Researcher: An arginine sits among aromatic side chains on the strands of our target, an NlpE C-terminal OB domain-containing protein from Cytophagales. What does that site need from a two-helix minibinder?

Target: MNKLFYALLLIGLFSACHEREIHCDEGEGQRFEVKNQEGWVFFDDRFDTYVVRHHVEGTIDSFRTYIICNVTNELKDEEQSILFSGEAQPLKKKHQPSMLIAGEEFFVISLREVMLAPHEQQI

Starting binder: SEVEREEAELARVERELMEALAIARALEAKGELSPELREEVKQLTDEYFAQLVRVNKARRAAQ

Modeller: That arginine is the target's R53, and loops complete the site. Every structure and outcome here is a model's prediction, untested by experiment.

Researcher: What does L to V at position 33 do, in the binder's loop?

Modeller: Predicted binding is essentially unchanged, so the starting design stays. Leucine grazes target I60, while the shorter valine makes no lasting contact. Elsewhere, binder R25 gains a hydrogen bond to the target's A102 backbone. Binder E28 meets target I60 but nears the like-charged D61, so the effects may cancel.

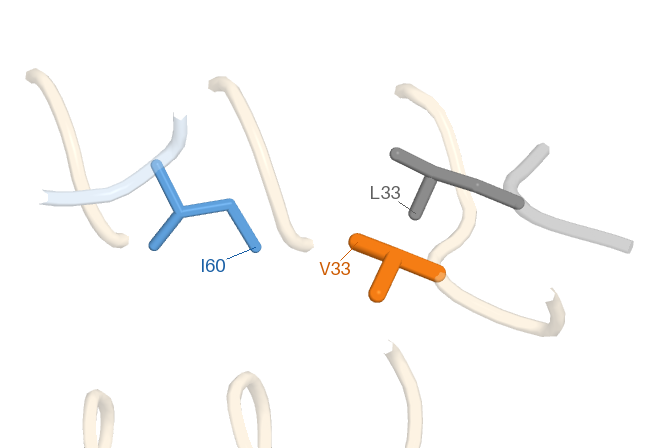
L to V at position 33 near target I60, with the old side chain gray, the new one orange and target residues blue. Each close-up shows one of several predicted models, with close polar atoms joined by dashes; the discussion ignores those that don't recur across predictions.

Researcher: And F to Y at position 49, in helix 2?

Modeller: Predicted binding is greatly improved, making this variant the current lead. Phenylalanine rests against target R53, whereas tyrosine also engages W40, F42, L100 and I101. Its hydroxyl may seat the ring better in this partly polar patch, though no specific hydrogen bond emerges.

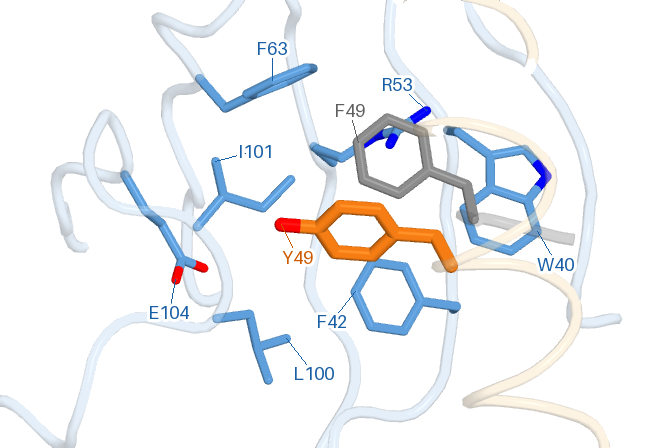
F to Y at position 49, among target W40, F42, R53, L100 and I101.

Researcher: What about Y to M at position 49?

Modeller: That variant is far less likely to bind, by the model, which cannot place it reliably. Flexible methionine probably cannot replace a flat ring against the target's arginine and hydrophobic side chains.

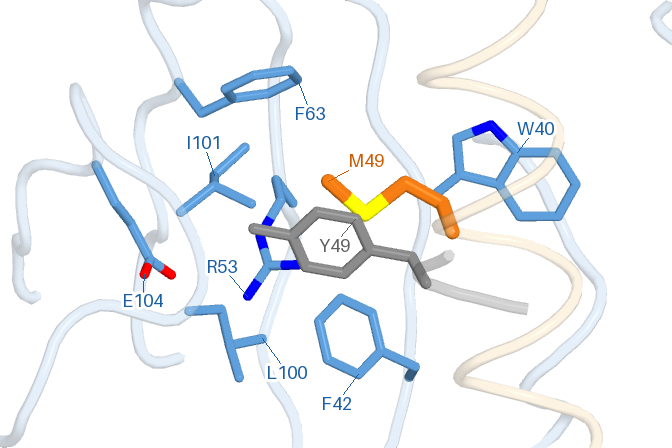
Y to M at position 49, with target W40, F42, R53, L100 and I101.

Researcher: K to Y at position 42, earlier in helix 2?

Modeller: The swap is expected to help, and it joins Y49 in the current lead. Lysine had no stable partner. Tyrosine lies against target H55 and hydrogen-bonds to the T59 backbone, plausibly anchoring that loop. Binder R38 also gains a hydrogen bond to the target's G58 backbone, while binder Y48 loses contact with target I101.

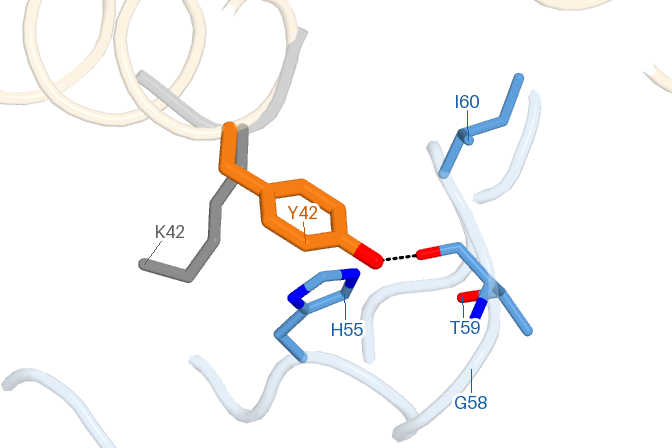
K to Y at position 42, beside target H55, G58, T59 and I60.

Researcher: How does Y to R at position 49 fare?

Modeller: It is predicted to destabilize the complex severely, and no dependable arrangement emerges. Likely causes are losing the ring's packing and putting a positive charge beside target R53.

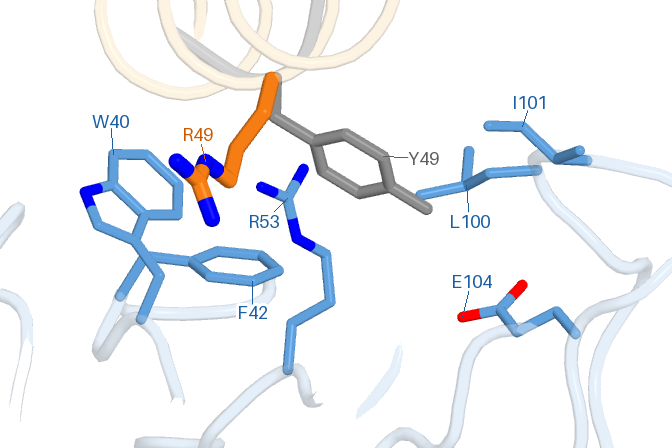
Y to R at position 49, overlaid on the earlier design's pose, with target W40, F42 and R53.

Researcher: And Y to W at position 49?

Modeller: Predicted binding is reduced. Tryptophan keeps tyrosine's target partners, F42, R53, L100 and I101, and adds W40, so the contacts don't explain the drop. Perhaps the larger ring fits less comfortably.

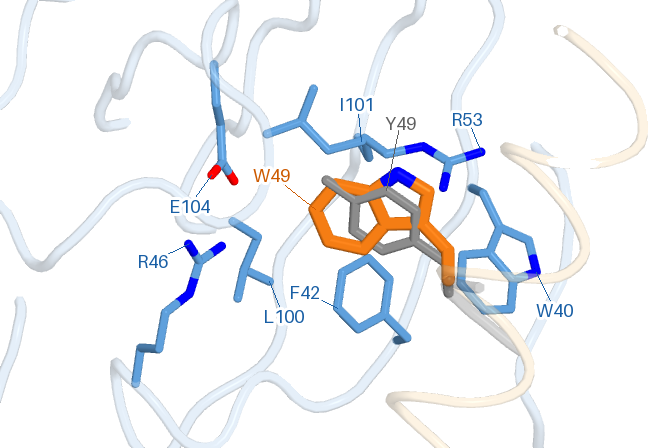
Y to W at position 49, among target W40, F42, R53, L100 and I101.

Researcher: Next door, A to I at position 50?

Modeller: This is expected to hurt. Alanine only brushes target W40, while isoleucine presses against it. The added contact doesn't account for the loss, though a branched side chain could crowd this spot.

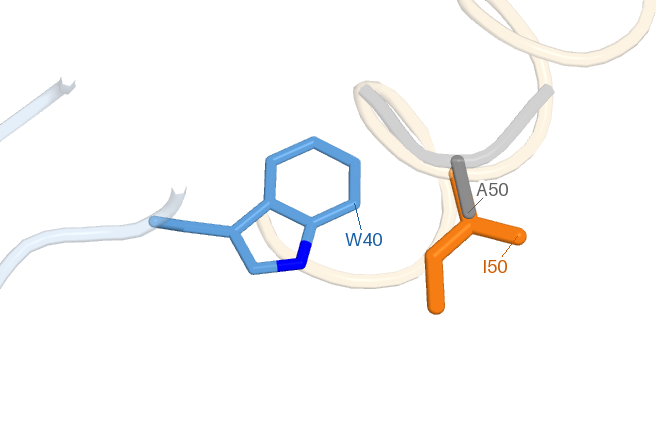
A to I at position 50, beside target W40.

Researcher: In helix 1, what about R to T at position 25?

Modeller: It is predicted to diminish binding. Arginine lies along target I60 and forms a salt bridge with D61, and short, neutral threonine scarcely reaches either. Binder L21 also loses its contact with target D61.

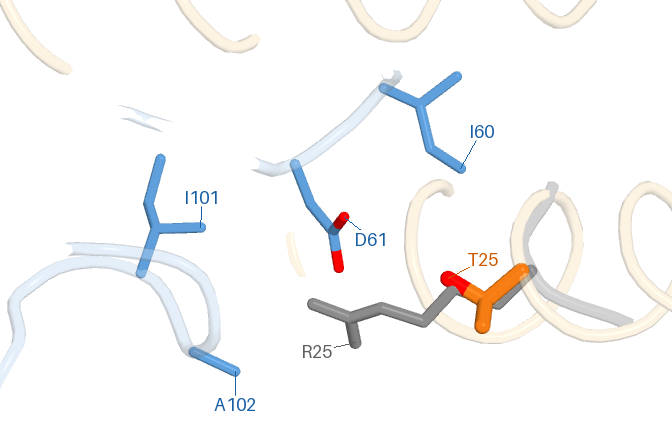
R to T at position 25, with target I60, D61, I101 and A102.

Researcher: A to I at position 24, on the same helix?

Modeller: Predicted binding is sharply reduced, and the binder's placement becomes uncertain. Alanine just touches target I60, possibly leaving no room for a bulkier group.

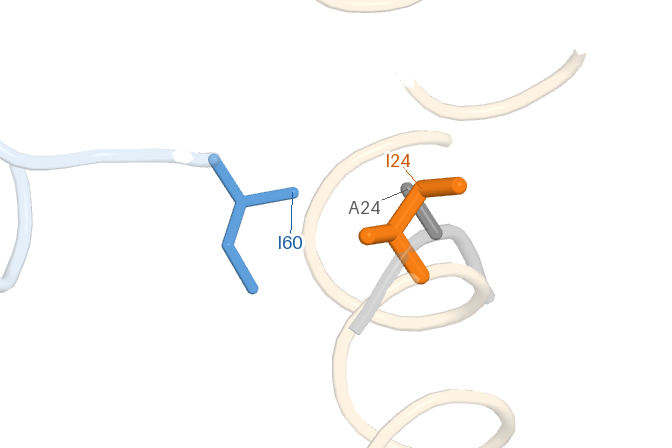
A to I at position 24, near target I60.

Researcher: What does L to M at position 52 do, in helix 2?

Modeller: It leaves predicted binding about the same, so leucine stays. Both side chains contact target L100, and methionine also reaches F42. Either hydrophobic residue seems adequate.

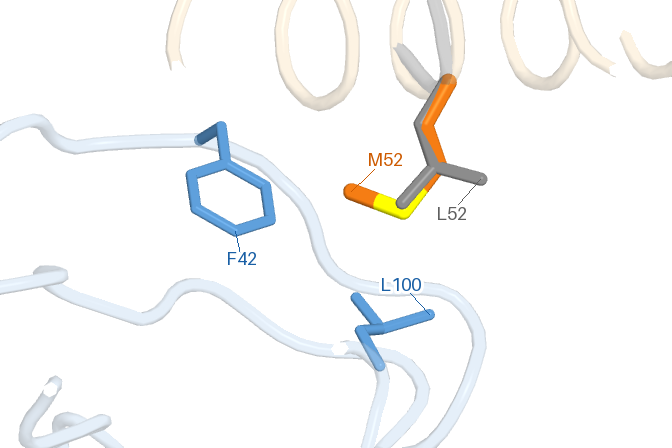
L to M at position 52, with target F42 and L100.

Researcher: Back in the loop, L to F at position 33?

Modeller: By the model, this variant is much less likely to bind, and it has no convincing docked position. Leucine's light touch on target I60 was dispensable with valine, which suggests the ring's bulk is the trouble.

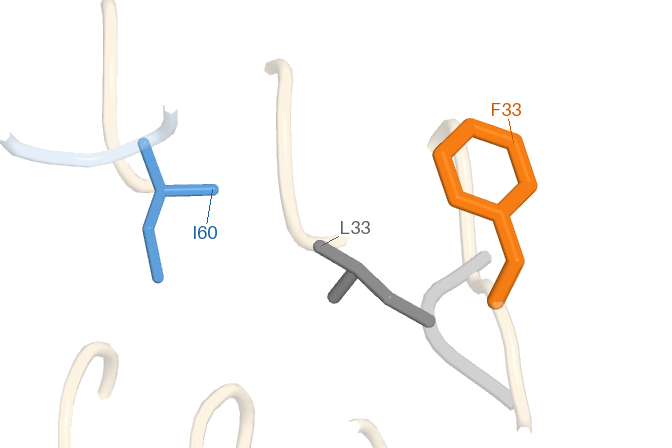
L to F at position 33, overlaid on the earlier design's pose, near target I60.

Researcher: And R to I at position 25?

Modeller: That is expected to hurt badly. Isoleucine keeps the packing against target I60 but loses the salt bridge to D61. Together with threonine, this points to the charge pair mattering, although the contacts don't explain why isoleucine costs more.

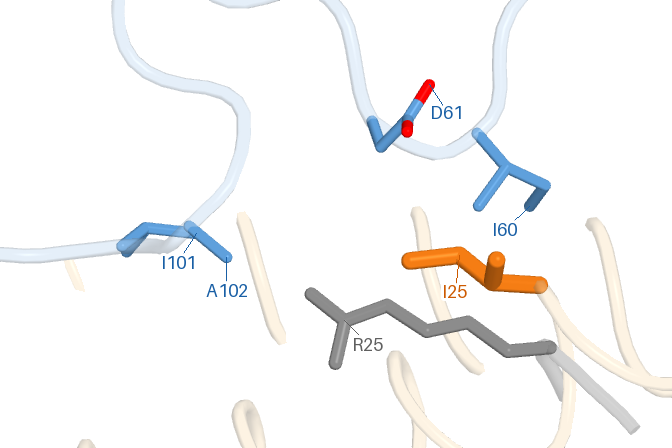
R to I at position 25, with target I60, D61, I101 and A102.

Researcher: How about Y to H at position 42?

Modeller: Predicted binding is greatly reduced, and the contacts don't say why. Histidine retains the packing against target H55 and the T59 backbone bond, and adds a hydrogen bond to H55. Binder A50 even gains contact with target W40. The smaller, more polar ring may simply fill the space less well.

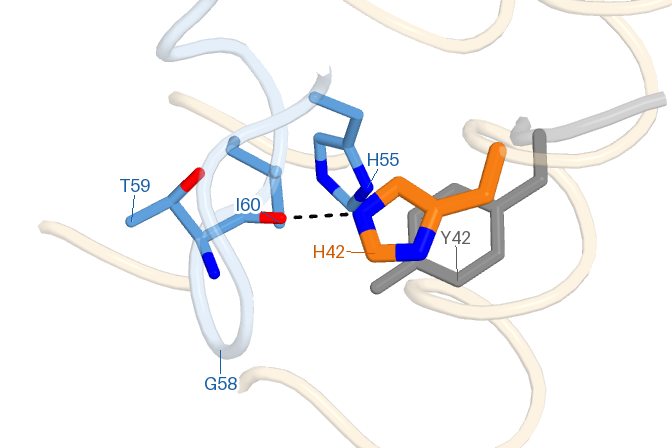
Y to H at position 42, beside target H55, G58, T59 and I60.

Researcher: N to Q at position 56, further along helix 2?

Modeller: This swap is predicted to stabilize the complex, and it enters the current lead. Asparagine rests against target D45. Glutamine keeps that contact and hydrogen-bonds to the target backbone at F43 and D45, presumably because its extra methylene brings the amide within reach.

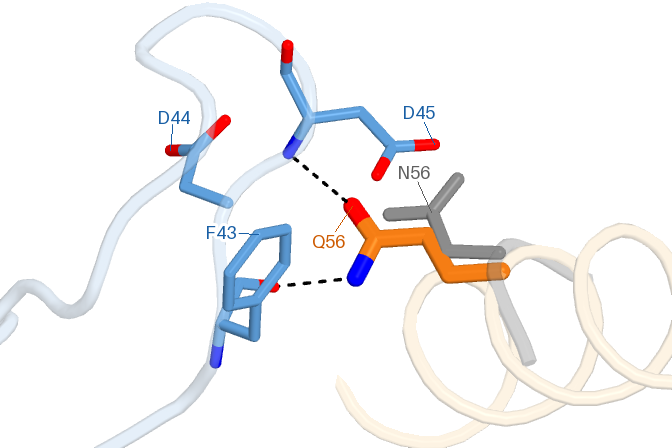
N to Q at position 56, with target F43, D44 and D45.

Researcher: What happens with Y to A at position 49?

Modeller: It is predicted to diminish binding drastically, leaving no trustworthy bound structure. A methyl group presumably cannot span target F42, R53, L100 and I101 as tyrosine does.

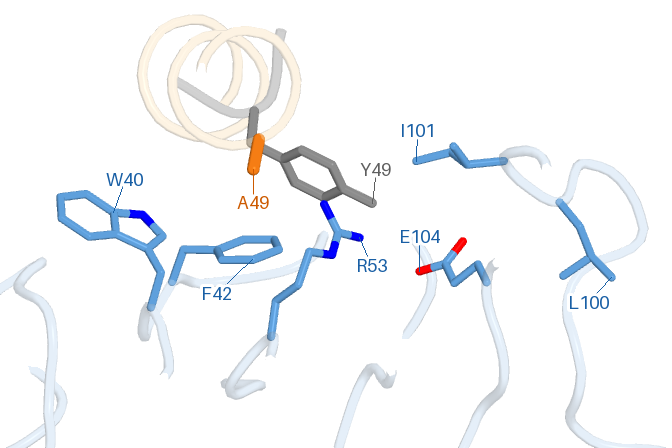
Y to A at position 49, among target F42, R53, L100 and I101.

Researcher: D to Q at position 46, also in helix 2?

Modeller: The variant is far less likely to bind, by the model. Aspartate's salt bridge with target R53 becomes a hydrogen bond from a neutral amide, suggesting the charge matters. Binder R25 also loses its packing against target I60, and binder Y42 its bond to the target's T59 backbone.

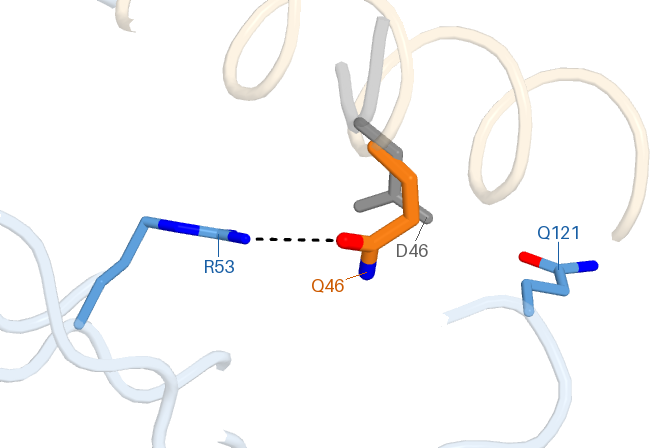
D to Q at position 46, with target R53 and Q121.

Researcher: And Y to E at position 48, on that helix?

Modeller: It is predicted to destabilize the complex strongly, and the model cannot settle on a placement. Tyrosine only skims target L100, so direct contacts explain little. A charge may be unwelcome beside that hydrophobic loop, or the ring may support the binder's own fold.

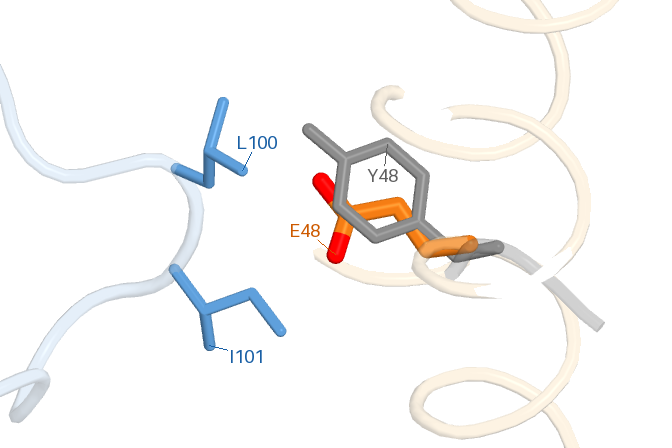
Y to E at position 48, near target L100 and I101.

Researcher: Which design comes out best overall?

Modeller: The one combining F to Y at position 49, K to Y at position 42 and N to Q at position 56. Its predicted binding is greatly improved over the start, with a confidently modelled interface.

Final binder: SEVEREEAELARVERELMEALAIARALEAKGELSPELREEVYQLTDEYYAQLVRVQKARRAAQ

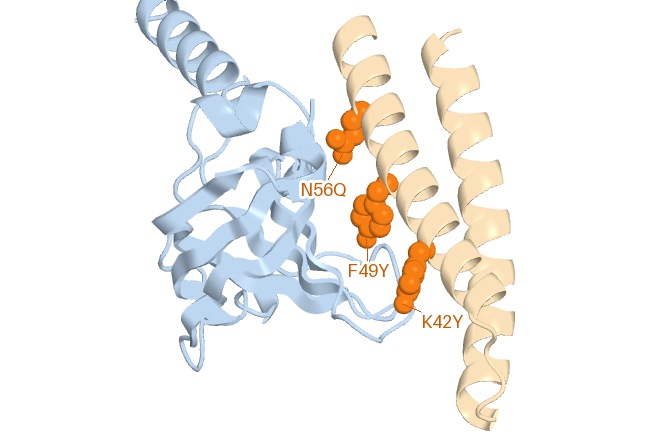
The whole final complex, with the target pale blue, the binder pale orange and side chains that differ from the start as orange spheres.

Researcher: So what does this target want from a binder?

Modeller: The predictions favor an interface carried mainly by helix 2. Tyrosine at 49 covers target R53 and its hydrophobic neighbors, tyrosine at 42 meets target H55 and T59, and glutamine at 56 reaches the target backbone. They also favor aspartate at 46 and arginine at 25, paired with target R53 and D61 respectively. Position 52 accepts leucine or methionine.

Binder T45 and V53 add packing, and binder K57 and R60 form salt bridges with target E79 and D45, though no swap probes them. The predictions argue against replacing either of those tyrosines, neutralizing 25 or 46, adding bulk at 24, 33 or 50, or putting glutamate at 48.